# Side-chain changes in a minibinder against an AAA+ ATPase domain

The surface covered by this binder was a largely helical patch on an AAA+ ATPase domain-containing protein from Pseudomonadota. Aromatic and small aliphatic side chains lay beside a glycine-containing loop, with lysines and acidic residues around the margins.

Target sequence: MLIVFAGRPGVGKTTLAKYLAVKLQTVYLRVDTIEQALIDSGDIAKENMGGAGYFVAYAIAKENLKMRQTVIADSVNPITLTRTAWDQVAKVSKVPIFNIEVICSDQAEHRNRVETRQVDIENLQLPSWQSVLDREYEHFNDVDLQIDTAHYTVEQAVDLIMSSISKIK

Starting binder, 86 residues: MSEEDREFLREVEEYMERYAEIAAELARRLRESEDPKAAERILRRFVLAYAALYFFFRYGRDEDGEIDPEIFAAMRQLLAEMRRME

Folding the sequences together gives this model.
Amino acid sequence: MLIVFAGRPGVGKTTLAKYLAVKLQTVYLRVDTIEQALIDSGDIAKENMGGAGYFVAYAIAKENLKMRQTVIADSVNPITLTRTAWDQVAKVSKVPIFNIEVICSDQAEHRNRVETRQVDIENLQLPSWQSVLDREYEHFNDVDLQIDTAHYTVEQAVDLIMSSISKIK
Amino acid sequence: MSEEDREFLREVEEYMERYAEIAAELARRLRESEDPKAAERILRRFVLAYAALYFFFRYGRDEDGEIDPEIFAAMRQLLAEMRRME
């Protein structure tokens, strides 16, 4: 199946996605990792990245889904364009999709996480709080599950996700 | 696949052949914008739309070489939005 995360920077999305990927023994795709690796290679300047990170993620996801591997896609996933593209990756691969939006309803905690976050990808430039506020992020109307990290621990959130996806099959 | 769908795919292919030129011209125009946040938003939407359009064009076919009508509808919307931004 395809499990797709969405969420603003600093909400705890990557922590949840990585924990789930380990627990379920899945393929894990992170758009930030793909983009930073391309920049570090010297072949693509940051200003020329365009949609390359998402395109590579879609292609690798399709390949692994066709080999019947579960794939977790970790990105901000901010707009209908990317959300629809993930839906169609699952459709072409003939697998179910599960969309998870991660939020942090405690704005002070969200800001604190953004401003104190440690870099987990070498050379990645982390956004400022103002950049997070300014970044386009559409309301996610049709999400399968919303997780508020102000109210759920990582373990509670993962248990809820696993319970929810077990009902699909 | 309908004749209209084949004609549309040809239109997409022709657009893709010119993408680098179109994207460069859009980027030049937006660098002159008085609102750099709006300019960045437009350019980001444009490049993400292209990534989706190109993915559907290259990888959106089933085993029989057919493209699902929902994928065609998405591609038509993507191209229309991209043309409005250029």

The binder's second helix supplied most of the interface, with further contacts from the following loop and third helix. Nothing was measured at the bench: all structures and outcomes were computed. Each mutant was compared with the parent, meaning the best design so far, and its changes were carried forward only if it improved on that parent.

## Phe55Trp

Given Phe55Trp, the model expected greatly diminished binding. The binder's Phe55, on helix 2, had nestled among target Phe55, Tyr58, Ala59, Lys62 and Val89. The mutant could not be placed reliably, so a poor fit for the larger indole was only an inference.

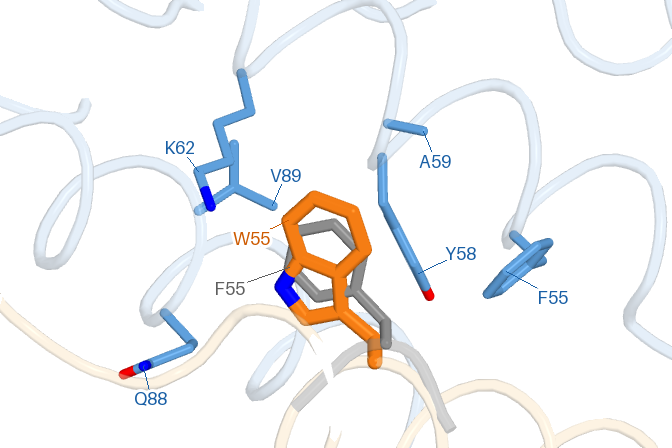
Phe55Trp, with the old side chain gray, the new one orange, and target Phe55, Tyr58, Ala59, Lys62, Gln88 and Val89 blue. Each close-up shows one of several predicted models, with close polar atoms joined by dashes; the text follows the consensus of the predictions, so the two can differ.

## Glu81Val

For Glu81Val, the prediction was much weaker binding than the parent's. Glu81, on binder helix 3, had only grazed target Leu81, yet the mutant gave no trustworthy complex. That marginal contact did not explain so large a loss.

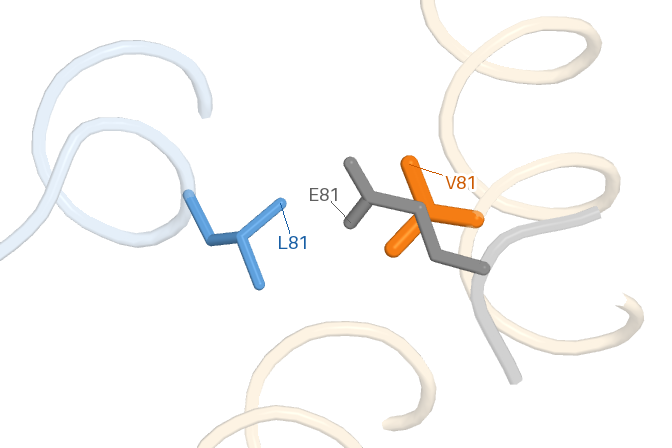
Glu81Val beside target Leu81.

## Arg41Ala/Tyr59Phe

Arg41Ala/Tyr59Phe was predicted to make a far poorer binder. On binder helix 2, Arg41 had formed a salt bridge with target Glu136, and Tyr59 had rested against target Phe55 and Lys62. A charge and a hydroxyl were removed together, leaving no dependable binding mode, and this mutant alone could not apportion the blame.

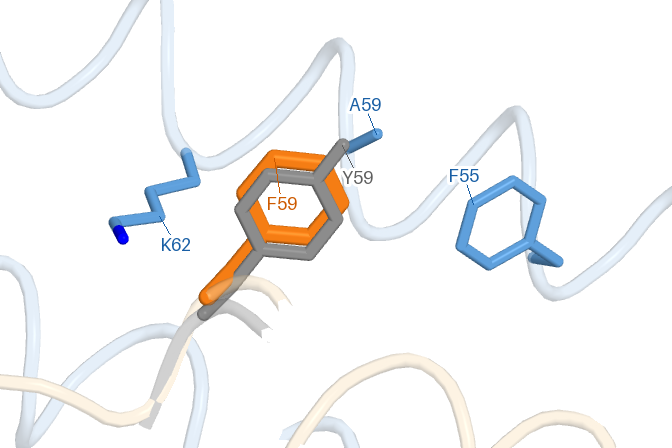
Tyr59Phe with target Phe55, Ala59 and Lys62.

## Ala51Trp

Computed against the parent, Ala51Trp came out about even. Ala51, on binder helix 2, had touched target Gly51, and tryptophan also reached Ala52 and Phe55. Meanwhile, binder Lys37 and Leu48 lost their packing against target Asp134 and Tyr54, respectively, perhaps offsetting the gain.

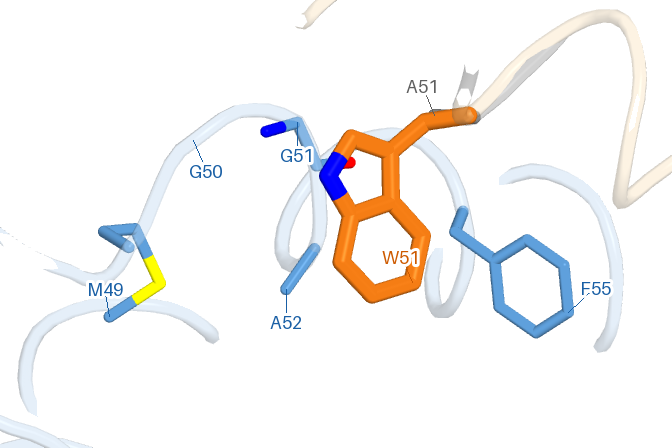
Ala51Trp with target Met49, Gly50, Gly51, Ala52 and Phe55.

## Leu48Glu

With Leu48Glu, predicted binding dropped steeply. Leu48, on binder helix 2, had lain against target Tyr54 and Thr82. No convincing complex emerged, plausibly because a carboxylate is costly to strip of water in a site suited to leucine.

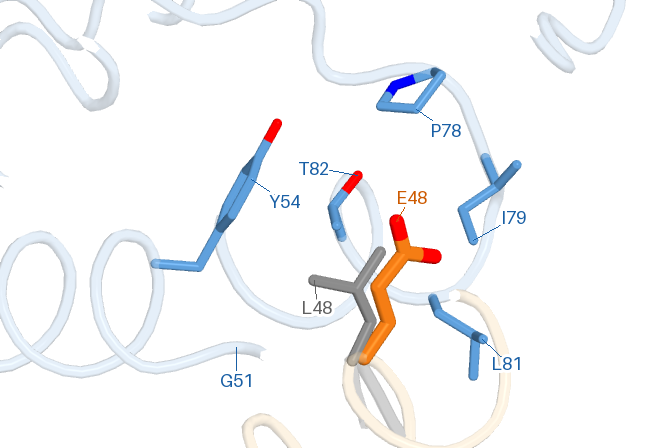
Leu48Glu laid onto the parent's pose, with target Gly51, Tyr54, Pro78, Ile79, Leu81 and Thr82.

## Phe55Met

Given Phe55Met, the model expected much poorer binding. The mutant's position on the target was uncertain. Methionine is hydrophobic but flexible, and probably could not replace a flat ring against target Phe55 and Tyr58.

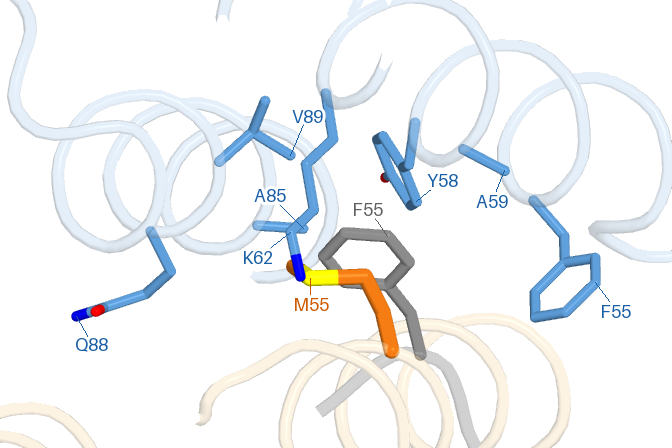
Phe55Met with target Phe55, Tyr58, Ala59, Lys62, Ala85, Gln88 and Val89.

## Gly60Tyr

The computed call on Gly60Tyr was weakened binding. Gly60, in the binder loop after helix 2, had just brushed target Val92. Tyrosine may have crowded that spot or strained a turn suited to glycine, but there was no reliable structure to check.

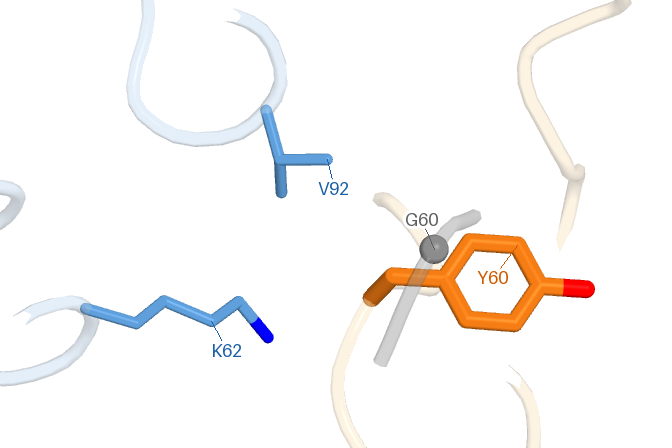
Gly60Tyr with target Lys62 and Val92.

## Tyr59Phe

Tyr59Phe alone was predicted to be on par with the parent. The ring still met target Phe55 and Lys62, so the hydroxyl seemed dispensable. This pointed to Arg41Ala, and presumably its lost salt bridge, as the main liability in the earlier double mutant.

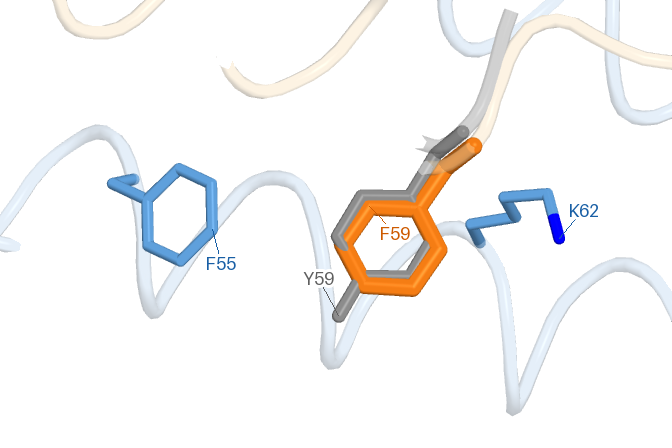
Tyr59Phe with target Phe55 and Lys62.

## Val47His

Computed against the parent, Val47His was strongly positive for binding, and the mutant became the new parent. At this position on binder helix 2, both valine and histidine leaned on target Gly50. A flat, polar imidazole might suit the exposed backbone of a glycine loop, though the unchanged contact did not account for the size of the gain.

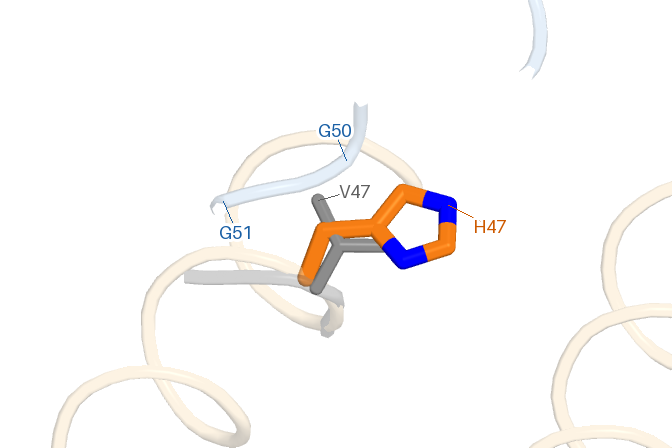
Val47His with target Gly50 and Gly51.

## Leu30Ala/Ala74Val

With Leu30Ala/Ala74Val, predicted binding rose, and both changes were kept. Position 30, on binder helix 1, had no persistent target contact before or after. On helix 3, Ala74 had scarcely reached target Thr84, whereas the larger valine settled against Thr84 and Gln88. That packing offered a possible explanation, but neither change was tested alone.

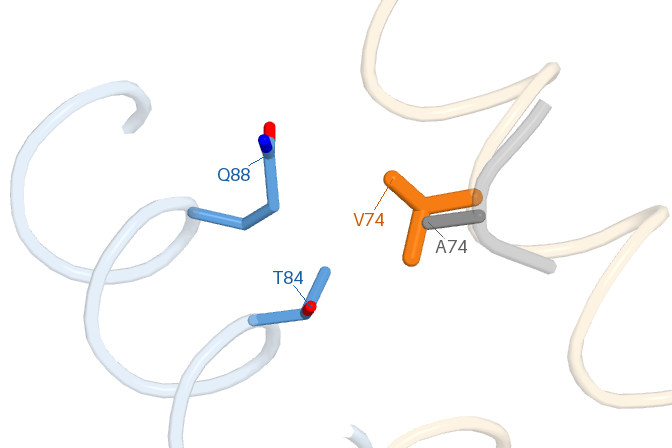
Ala74Val with target Thr84 and Gln88.

## His47Gln/Tyr59Asp

Given His47Gln/Tyr59Asp, the model expected diminished binding. Binder Gln47 stayed against target Gly50. Asp59 retained the tyrosine's packing and backbone hydrogen bond with target Lys62 and added a salt bridge to it, but lost contact with target Phe55. The new charge pair apparently did not compensate, and the loss of either ring could have been responsible.

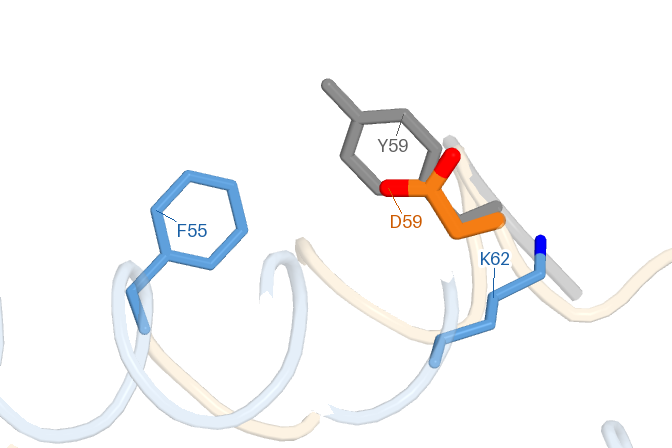
Tyr59Asp with target Phe55 and Lys62.

## Tyr54Ala

For Tyr54Ala, the prediction was improved binding, and the change was carried forward. On binder helix 2, alanine touched target Phe55 just as tyrosine had. The contacts left the gain unexplained, although alanine's preference for helices or its smaller bulk may have helped.

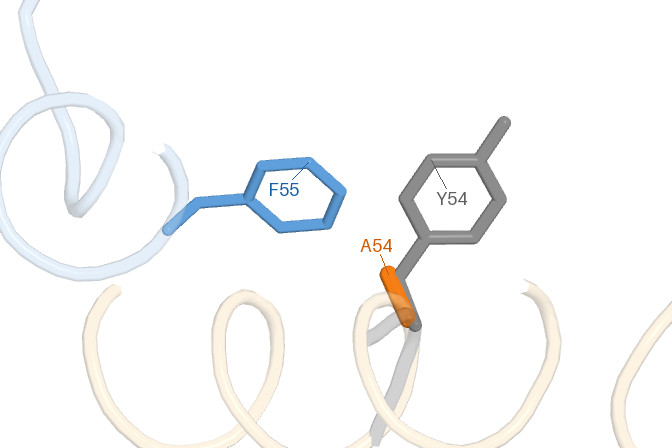
Tyr54Ala beside target Phe55.

## Phe56Leu

Phe56Leu was predicted to bind about as well as the parent. Phe56, on binder helix 2, had covered target Ala85, Gln88 and Val89, of which leucine kept only Gln88. Other contacts shifted both ways: binder Ala51 reached target Phe55, for example, while binder Tyr59 left that ring to pack against Ala59 and Lys62. The interface seemed to absorb the smaller hydrophobe by readjusting.

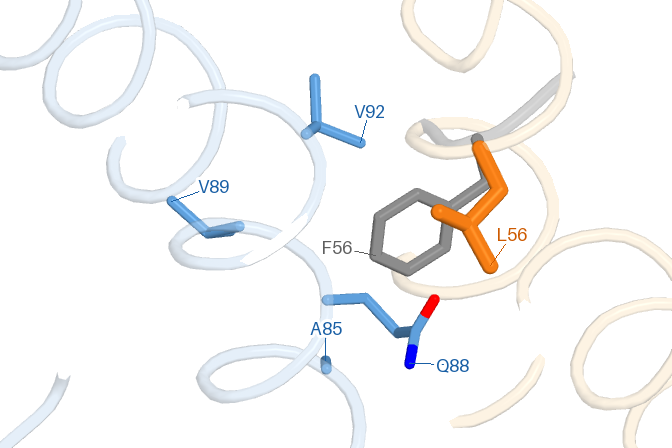
Phe56Leu with target Ala85, Gln88, Val89 and Val92.

## Phe55Met/Ile71Asn

The computed outcome for Phe55Met/Ile71Asn was negative for binding. Methionine held on to target Tyr58 and Val89 and picked up Gln88, but gave up Phe55, Ala59 and Lys62. On binder helix 3, Ile71 had pressed against target Gln88 and Val92, whereas asparagine merely skimmed Gln88 and Lys91. Both sites lost nonpolar packing, and although Phe55Met had hurt the starting design, its share here was unresolved.

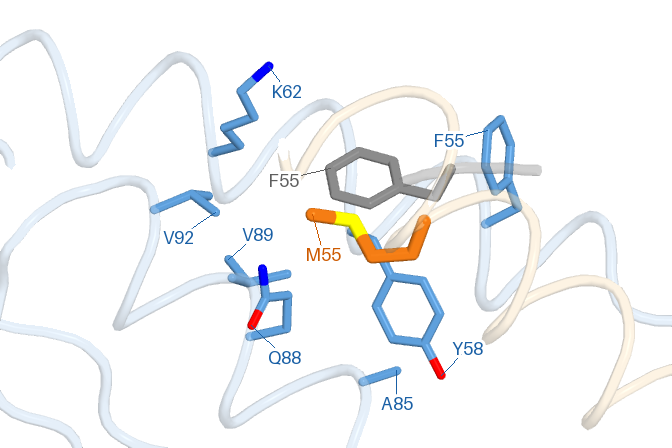
Phe55Met with target Phe55, Tyr58, Lys62, Ala85, Gln88, Val89 and Val92.

## Phe55Trp in the current parent

With Phe55Trp in this background, predicted binding fell, though less sharply than in the starting design. The indole met the same target residues as phenylalanine, but binder Phe56, Asp68 and Glu70 lost their packing against target Val89, Lys91 and Gln88, respectively. The larger ring seemingly fitted at the expense of other contacts.

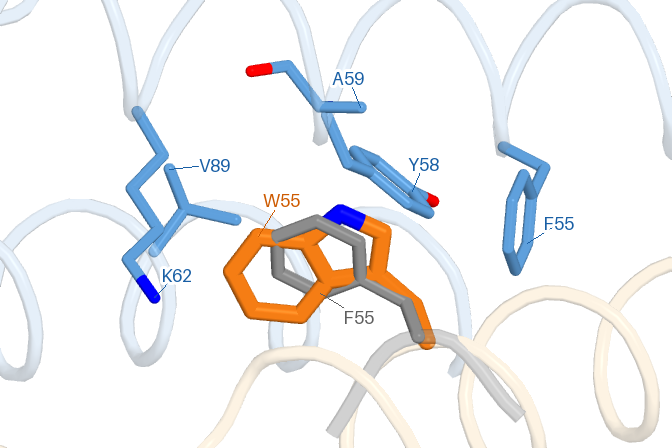
Phe55Trp with target Phe55, Tyr58, Ala59, Lys62 and Val89.

## Arg44Tyr

Given Arg44Tyr, the model expected essentially unaltered binding. Arg44, on binder helix 2, had donated a hydrogen bond to the backbone of target Gly50, while tyrosine made only glancing contact with target Gly50 and Tyr54. That bond probably contributed little, as is common where water can compete.

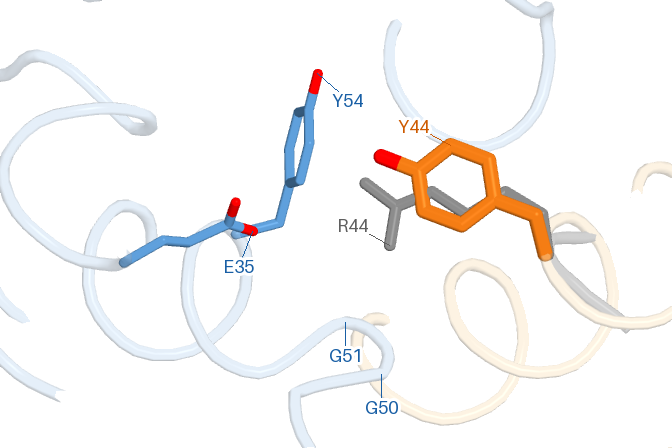
Arg44Tyr with target Glu35, Gly50, Gly51 and Tyr54.

## Phe55Ala

The computed call on Phe55Ala was severely weakened binding. Alanine still touched target Phe55 and Tyr58 but fell short of Ala59, Lys62 and Val89, and binder Glu70 lost its hydrogen bond to target Gln88. Binder Ala51 and Tyr59 gained contacts nearby, but apparently could not make up for the missing ring.

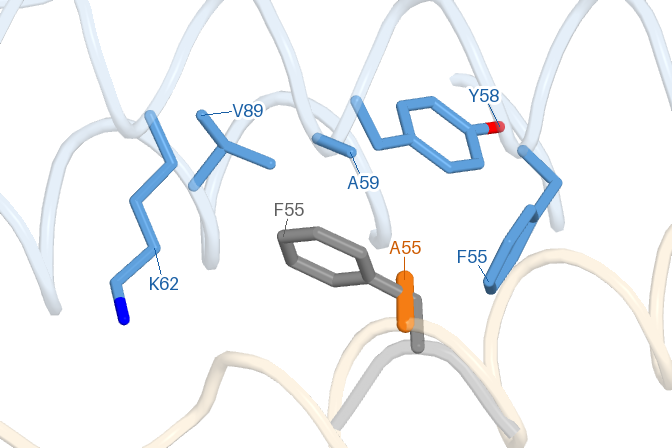
Phe55Ala with target Phe55, Tyr58, Ala59, Lys62 and Val89.

## Leu30Ala/Val47His/Tyr54Ala/Ala74Val and the target's preferences

The best design overall carried Leu30Ala/Val47His/Tyr54Ala/Ala74Val. Its interface was modelled with confidence, and its predicted binding was far better than that of the starting design.

Final binder: MSEEDREFLREVEEYMERYAEIAAELARRARESEDPKAAERILRRFHLAYAALAFFFRYGRDEDGEIDPEIFAVMRQLLAEMRRME

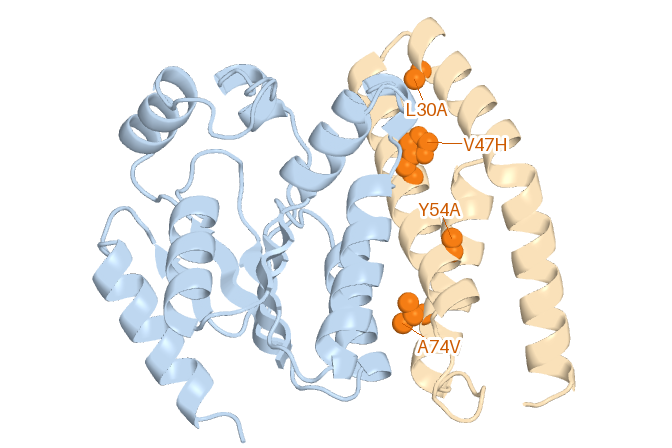
The final complex, with the target pale blue, the binder pale orange, and side chains that differ from the start as orange spheres.

The predictions favored a hydrophobic center on binder helix 2: leucine at 48 against target Tyr54, Ile79 and Thr82, and phenylalanine at 55 among target Phe55, Tyr58, Ala59, Lys62 and Val89. Around it, they preferred histidine over valine at binder position 47, alanine over tyrosine at 54, and valine at 74 together with alanine at 30. Either tyrosine or phenylalanine served at 59, while positions 44, 51 and 56 tolerated the replacements tried without benefit.

At the margins, the favored design matched the target's charges. Binder Lys37, Arg41 and Arg45 faced target Asp134, Glu136 and Glu138, and binder Asp68 and Glu70 paired with target Lys91, although only Arg41 was probed.

The predictions argued against a larger, smaller or more flexible side chain at binder position 55, a carboxylate at 48, tyrosine at 60, valine at 81 and probably the removal of Arg41. Aspartate at 59 and asparagine at 71 were also suspect, but each appeared only alongside another change.